The target was a thioredoxin-like protein from Aquamicrobium.

Target sequence: MQKVNRRTLLLGLPLIAGTGIFATPSRASTYLVESVPQYRAALADLARSKAKALVDVGAQWCAFCKVIDDKILPDRRVAGLMQNFGLIRIDVTATTDDNRALLRHLKVDGPPTVFIVDAASGHEHEGTRSVGSFPTESLIARLEPFAT

Starting nanobody, numbered sequentially along the chain: EVQLVESGGGLVQPGGSLRLSCAASGFIFFYSFMYWVRQAPGKGLEWVSEIQPGDGSTKYPQSVRGRFTISRDNAKNTLYLQMNSLRPEDTAVYYCAKPLYFGPLEPVDDESFVRGQGTLVTVSS

Computed backbone of the complex, before any changes:
């Protein structure tokens, strides 16, 4: 009977040690969506707990898409506002029949494109769409009317 | 609104060269697929080059491969077509084209693209 194995196994089996009993702040639910059916399913699921979703169309070869991911979305003010939003990410790094049909459905001409929709209806909120680069303050202004 | 303005056409002898330009506005040029298409007298539209966003990969039909080169200058929002070793069968109106929706064009006659007014290239001795 190996005391180390028993102790490691009991502590490592970790409902206690592995559970990470850390209180996690509420965060926006994130969905990776590759098709119209997945987009509709993501909205239906989000509608159970969120009134709005931010739709973010990007690609790995898109320089400003990296700025959105690494600087704008992690900004403390943006993250705070996003607590009551779902995040739907659409990655068009590779073009497929499915993601072409999805972008056509959303009337998206290419990355980066960002807009806010009602989760229950999928309706896009007027004035929330941007195409191309934008400063963090632009996203904050678009989120604020819906953050309550 | 999307605007495409082609220029650089003219009369040239067989074996000659021409460089076409397309000034683009009203969309994010760098992130768009771009095309040159042509229409010979009495014929339908024919694609002659494609340039993709991102890595800038290009495609050509066999009829022009090795003779035509598509390129883009993203700082100037300008698309180019370098045409070398021109032949009489290259005589056509040349159009710069952008797909209506993101992704490669379907067949050229699908009417799923925006084009400019065109620029005439005449190749004759």
């Amino acid at each position: 009977m190996q005391k180390v194995n028993r102790r490691t196994l009991l502590l490592g089996l970790p409902l206690i040690a592995g559970t990470g009993i850390f209180a996690t702040p509420s965060r926006a639910s994130t969905y990776l969506v590759e098709s119209v059916p997945q987009y509709r399913a993501a909205l239906a699921d989000l509608a159970r707990s969120k009134a709005k979703a931010l739709v973010d169309v990007g690609a790995q070869w898109c320089a400003f898409c990296k700025v959105i991911d690494d600087k704008i979305l992690p900004d403390r003010r943006v993250a705070g506002l996003m607590q009551n939003f779902g995040l739907i990410r659409i990655d068009v790094t590779a073009t497929t029949d499915d993601n072409r049909a999805l972008l056509r459905h959303l009337k998206v001409d290419g990355p980066p494109t960002v807009f806010i929709v009602d989760a229950a209806s999928g309706h896009e909120h007027e004035g929330t769409r941007s195409v191309g680069s934008f400063p963090t303050e632009s996203l904050i202004a678009r989120l604020e009317p819906f953050a309550t | 609104e999307v605007q495409l303005v082609e220029s650089g056409g003219g009369l040239v002898q067989p074996g000659g060269s021409l460089r076409l330009s397309c000034a683009a506005s009203g969309f994010i040029f760098f992130y768009s697929f771009m095309y040159w298409v042509r229409q010979a007298p009495g014929k339908g539209l024919e694609w002659v080059s494609e340039i993709q966003p991102g890595d800038g990969s290009t495609k050509y039909p066999q009829s022009v491969r090795g003779r035509f080169t598509i390129s883009r200058d993203n700082a100037k929002n300008t698309l180019y077509l370098q045409m070398n070793s021109l032949r009489p069968e290259d005589t056509a109106v040349y159009y710069c084209a952008k797909p209506l929706y993101f992704g490669p064009l379907e067949p050229v006659d699908d009417e799923s693209f925006v084009r400019g007014q065109g620029t005439l290239v005449t190749v004759s001795s």

Every structure and binding outcome here was predicted by a model, not measured.

The first mutant changed the binder's phenylalanine 102 to tryptophan, in CDR3, and predicted affinity increased greatly. The starting nanobody could not be placed reliably on the target. With Trp102 it could: the new residue nestled among the target's Trp61, Val92, Thr95, Leu103 and Asp109 through Pro111, and formed main-chain hydrogen bonds with target Arg104 and Val108. The larger ring probably filled this mostly nonpolar pocket better. This mutant became the working design.

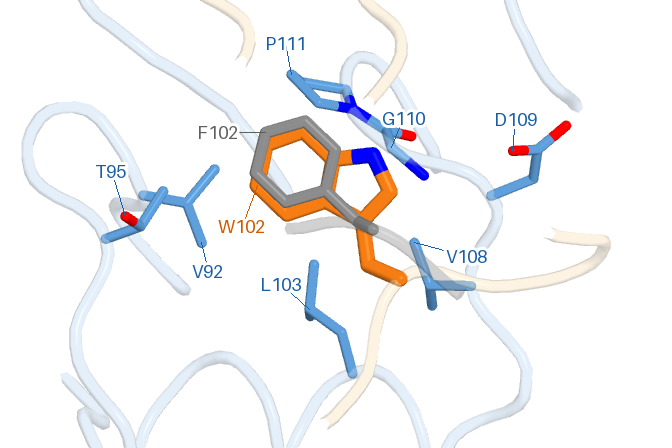
Phenylalanine 102 (gray) to tryptophan (orange), with target residues including Val92, Leu103 and Pro111 in blue. Each close-up shows one of several predicted models, with close polar atoms joined by dashes; some don't hold up in repeat predictions, and the text doesn't count them.

Changing proline 53 to leucine, in CDR2, gave a mutant that ranked lower. Both residues rested against the target's Trp61, so the contacts did not explain the difference. Proline's rigid ring may have helped shape the loop, and it was retained.

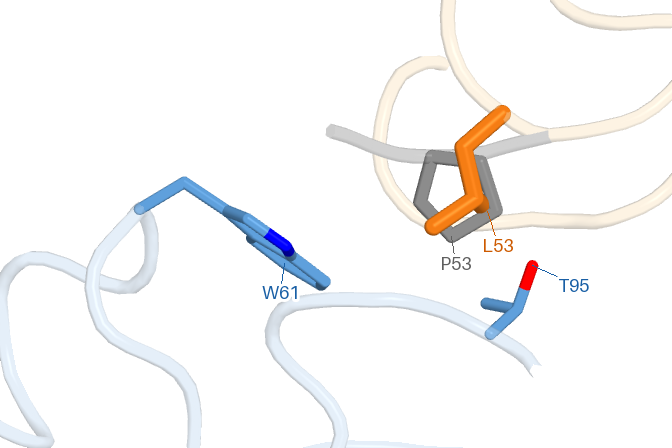
Proline 53 to leucine, beside target Trp61 and Thr95.

The CDR1 substitution of phenylalanine 33 to glycine made the nanobody far less likely to bind, by the model. Phe33 had lain against target Thr95 and Arg100, and without it no dependable binding arrangement emerged. Glycine presumably left a gap where the ring had been, and may also have loosened the backbone.

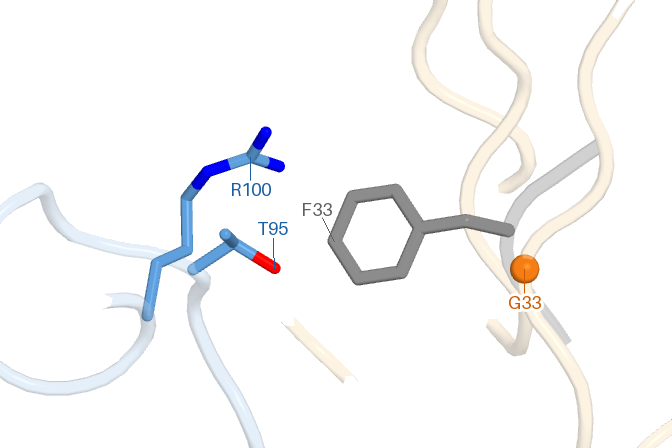
Phenylalanine 33 to glycine, with target Thr95 and Arg100.

At the same position, phenylalanine 33 to tyrosine decreased predicted affinity. Tyr33 hydrogen-bonded to target Thr95 in place of the earlier ring packing. Some contacts appeared elsewhere, but binder Tyr35 and Glu50 lost their hydrogen bond and salt bridge to target Arg100, and binder Gln52 lost its hydrogen bond to Thr95. Accommodating the hydroxyl seemed to disturb a polar network worth more than the new bond, and Phe33 stayed.

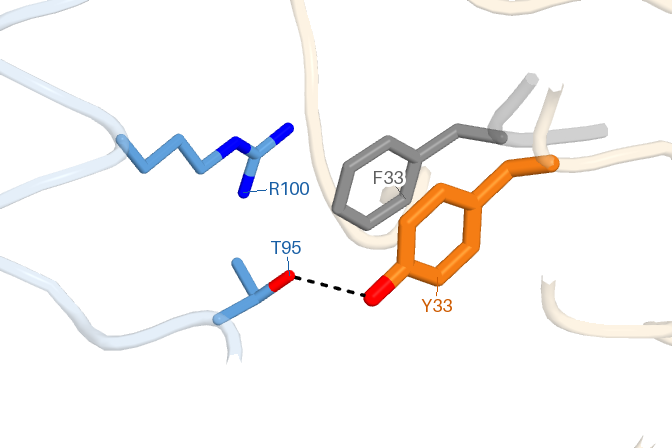
Phenylalanine 33 to tyrosine, with target Thr95 and Arg100.

The next mutant combined tyrosine 31 to leucine, glycine 54 to tyrosine and glycine 103 to alanine, one in each CDR, and ranked far lower. In the working design, Tyr31 had contacted target Trp61, Cys62 and Pro112 and hydrogen-bonded to the backbone of Ala63. Binder Gly54 had grazed Trp61, while the Gly103 backbone had bonded to target Arg100. The mutant could not be docked with confidence, and this comparison could not divide the blame among its substitutions.

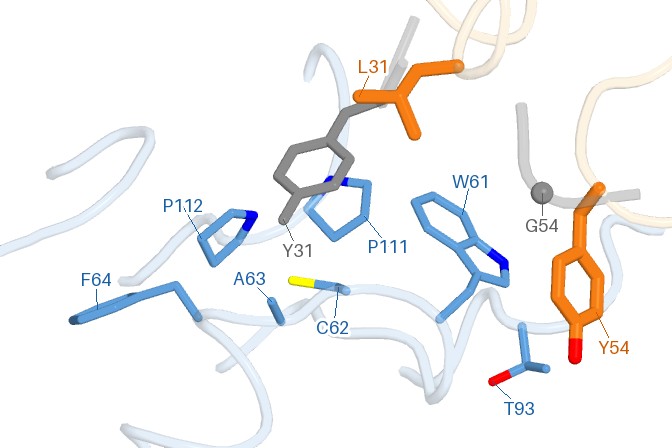
Tyrosine 31 to leucine and glycine 54 to tyrosine, near target Trp61, Cys62, Ala63 and Pro112.

On its own, glycine 54 to leucine sharply decreased predicted affinity. Glycine's light touch on target Trp61 gave way to a complex whose geometry was uncertain. This CDR2 position may have lacked room for a side chain, or needed a backbone shape that glycine adopts easily.

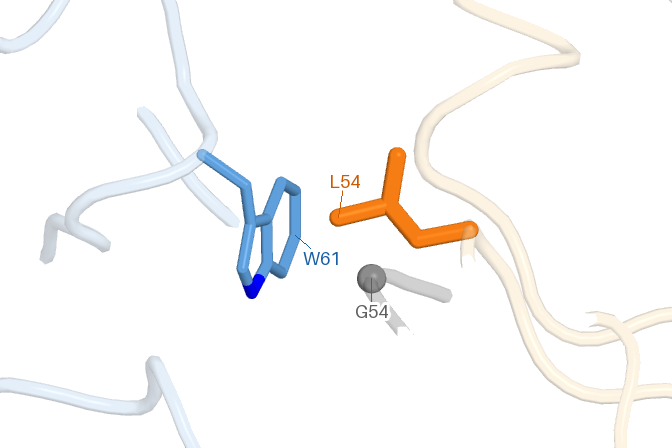
Glycine 54 to leucine, next to target Trp61.

With tyrosine 101 to arginine, in CDR3, the model found binding far less likely. Tyr101 had leaned on target Lys107 and Val108, whereas the arginine mutant had no well-defined placement. An aromatic ring can lie along the hydrocarbon part of a lysine, but arginine probably brought an unwelcome positive charge close to Lys107 and the target's Arg104.

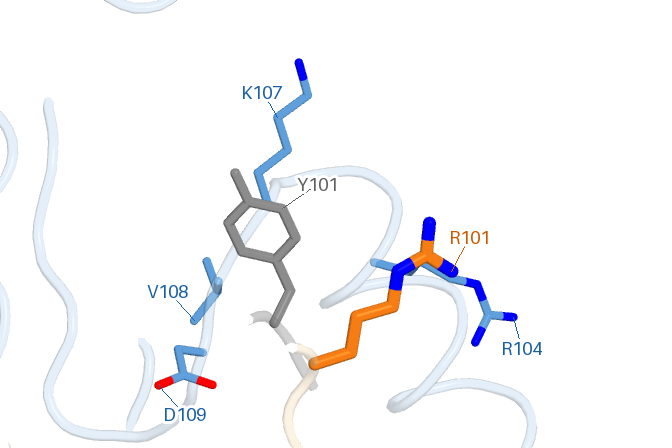
Tyrosine 101 to arginine, with target Arg104, Lys107, Val108 and Asp109.

A mutant carrying glycine 103 to tyrosine ranked far below the working design. Gly103 had hydrogen-bonded to target Arg100 through its backbone, and with tyrosine the model no longer settled on a convincing complex. A second bulky ring directly after binder Trp102 may have been too much for the loop to accommodate.

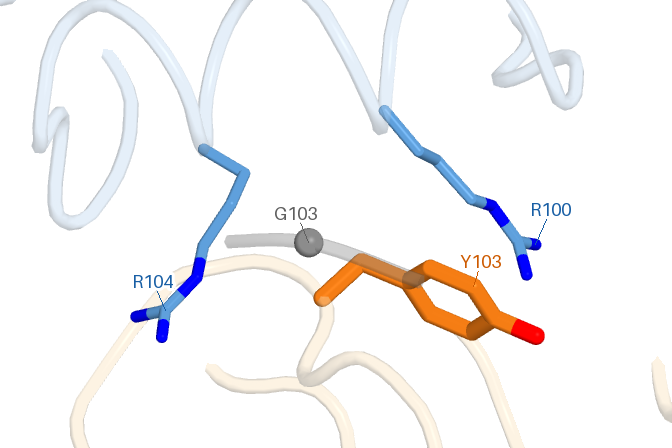
Glycine 103 to tyrosine, near target Arg100 and Arg104.

Changing tyrosine 101 to lysine caused a large decrease in predicted affinity. The ring that had met target Lys107 and Val108 was gone, and the nanobody's position became uncertain. Together with the arginine result, this suggested that a flexible, positive side chain suited the patch poorly. The working design still carried only the Trp102 substitution.

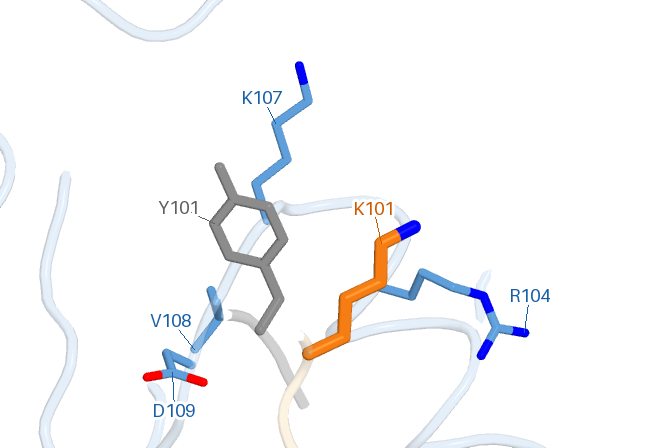
Tyrosine 101 to lysine, with target Arg104, Lys107, Val108 and Asp109.

Back in CDR1, phenylalanine 30 to glutamine ranked higher. Phe30 had touched target Trp61, while Gln30 made no consistent contact. Elsewhere, binder Gln52 gained packing with target Thr95, and binder Trp102 exchanged its Thr95 contact for one with Arg100. The hydrogen bonds from binder Tyr35 to target Arg100 and from Trp102 to target Arg104 disappeared. These mixed shifts did not clearly explain the gain, though removing the ring may have eased crowding around Trp61. Gln30 joined the working design.

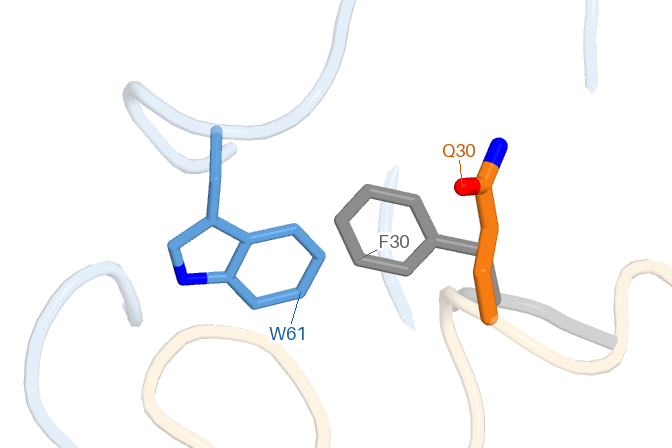
Phenylalanine 30 to glutamine, beside target Trp61.

Serine 112 to glycine, in CDR3, made the nanobody more likely to bind, by the model. The serine had only brushed target Arg104, and glycine had no lasting contact, so the interface offered no evident reason. Extra backbone freedom was one possibility. Gly112 was carried forward.

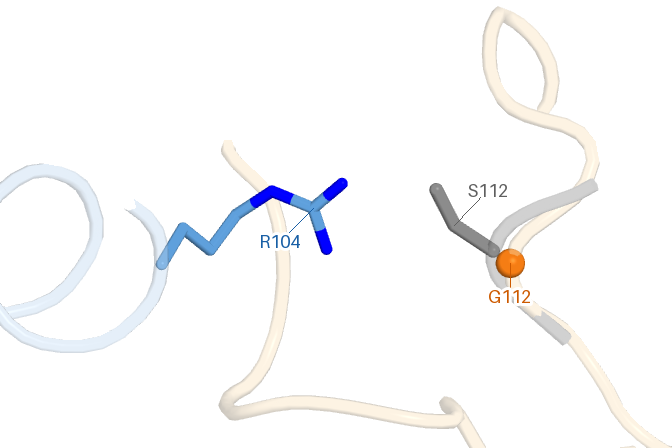
Serine 112 to glycine, near target Arg104.

When glycine 103 to alanine was tried alone, predicted affinity decreased. Ala103 sat against target Arg100 but lacked glycine's backbone hydrogen bond to it. The binder's Asp109 gained a salt bridge with target Arg104, while binder Gln52 lost its packing with target Thr95. In this setting even a methyl group apparently shifted the loop unfavorably, and the working design was unchanged.

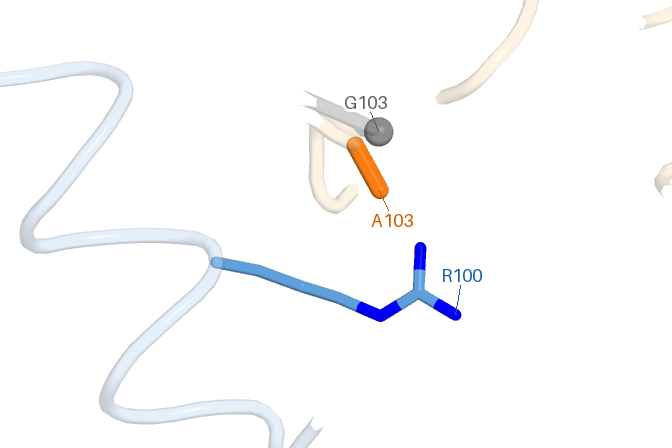
Glycine 103 to alanine, with target Arg100.

Another mutant combined glutamine 52 to arginine, glycine 103 to alanine and glycine 112 to serine, and it ranked higher. In CDR2, Gln52 had touched and hydrogen-bonded to target Thr95. Arg52 bonded to both that residue's side chain and its backbone, despite lying near the like-charged target Arg100. This time Ala103 kept the backbone bond to Arg100 and also contacted target Arg104, to which the restored Ser112 formed a hydrogen bond.

Elsewhere in the binder, Tyr35 regained its bond to target Arg100, and Tyr101 added contact with target Arg104 and a backbone bond to target Asp109. Trp102 lost its packing with target Arg100 and its main-chain bond with Val108. No single substitution could take the credit, although the earlier preference for glycine at both 103 and 112 suggested that Arg52, or the combination, mattered. All three entered the working design.

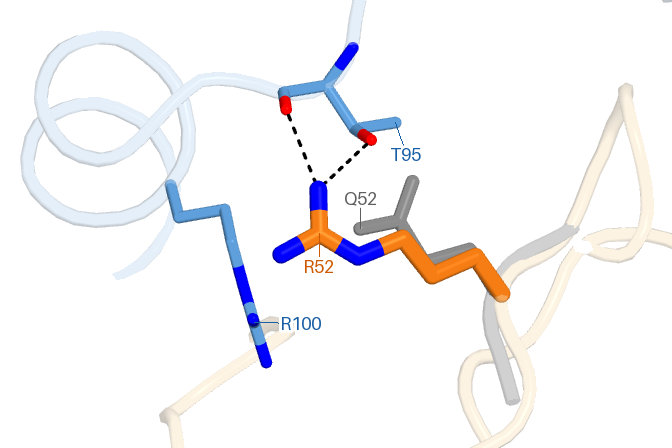
Glutamine 52 to arginine, with target Thr95 and Arg100.

On this background, glycine 54 to threonine made binding far less likely, by the model. Threonine pressed against target Trp61, which glycine had only skimmed, so added contact was no guarantee of a better design. As with leucine, the likely trouble was limited space or a strained turn, and Gly54 remained.

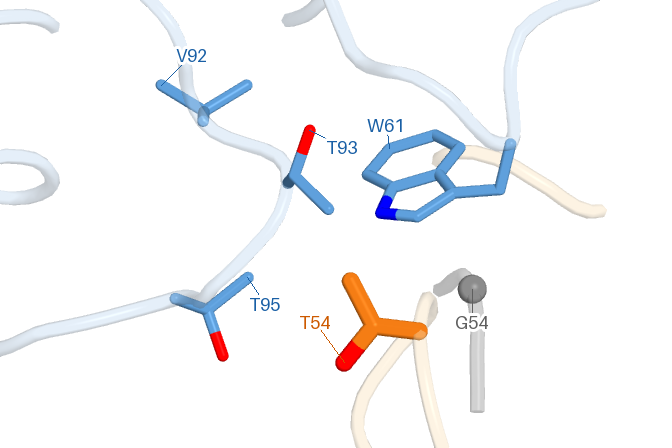
Glycine 54 to threonine, among target Trp61, Val92, Thr93 and Thr95.

Together, isoleucine 28 to asparagine, tyrosine 101 to tryptophan and tryptophan 102 to phenylalanine greatly decreased predicted affinity. Position 28, in CDR1, stayed at the fringe near target Gly132, and Trp101 kept the same partners as tyrosine. Phe102 gained contact with target Asp109 but no longer reached Trp61 or Thr95. That loss fitted the first mutant's preference for tryptophan, though the other two substitutions may have contributed. None was kept.

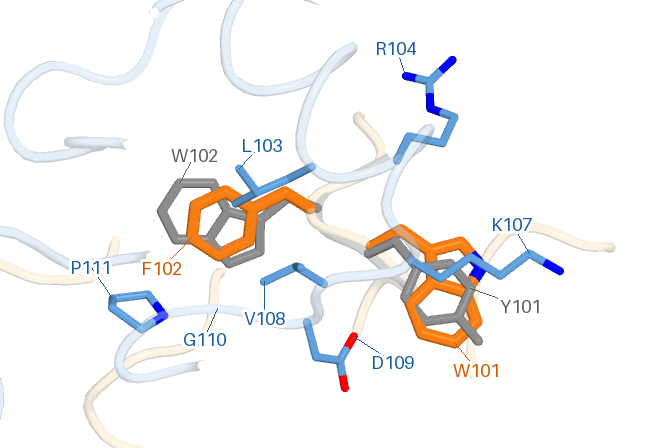
Tryptophan 102 to phenylalanine and tyrosine 101 to tryptophan, with target residues including Leu103, Lys107, Asp109 and Pro111.

The best design overall therefore differed from the start by Gln30, Arg52, Trp102 and Ala103. It ranked far higher than the starting nanobody, and its interface was predicted with confidence.

Final sequence: EVQLVESGGGLVQPGGSLRLSCAASGFIFQYSFMYWVRQAPGKGLEWVSEIRPGDGSTKYPQSVRGRFTISRDNAKNTLYLQMNSLRPEDTAVYYCAKPLYWAPLEPVDDESFVRGQGTLVTVSS

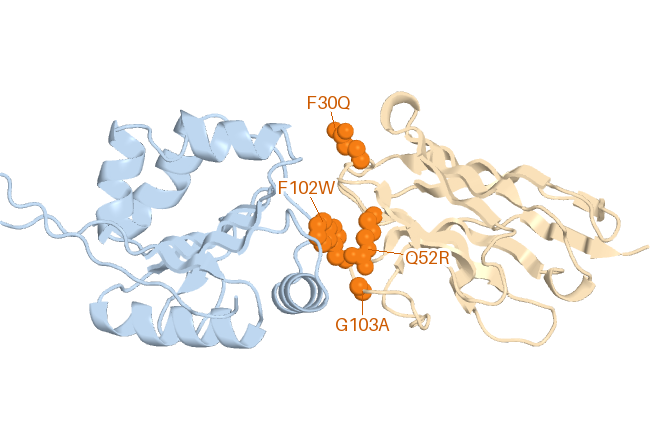
The final complex, with the target pale blue, the binder pale orange and side chains that differ from the start as orange spheres.

Against this target, the predictions favored an interface built on aromatic binder residues. Tryptophan at 102 occupied the pocket lined by target Trp61, Val92, Leu103 and Pro111, and tyrosine at 101 lay along target Arg104 and Lys107 through Asp109. Binder Tyr31 and Pro53 covered target Trp61, while Phe33 met target Thr95 and Arg100. Polar binder residues surrounded this core: Tyr35 and Glu50 engaged target Arg100, Arg52 bonded to target Thr95, Asp109 and Ser112 held target Arg104, and Lys98 paired with the target's own Asp109.

The predictions also favored glycine at binder position 54, glutamine over phenylalanine at 30, and a small residue at 103, with alanine ranking higher only alongside Arg52 and Ser112. They argued against a positive charge at 101, a smaller ring at 102, bulk at 54 or 103, leucine at 53, and either removing the ring at 33 or adding a hydroxyl to it.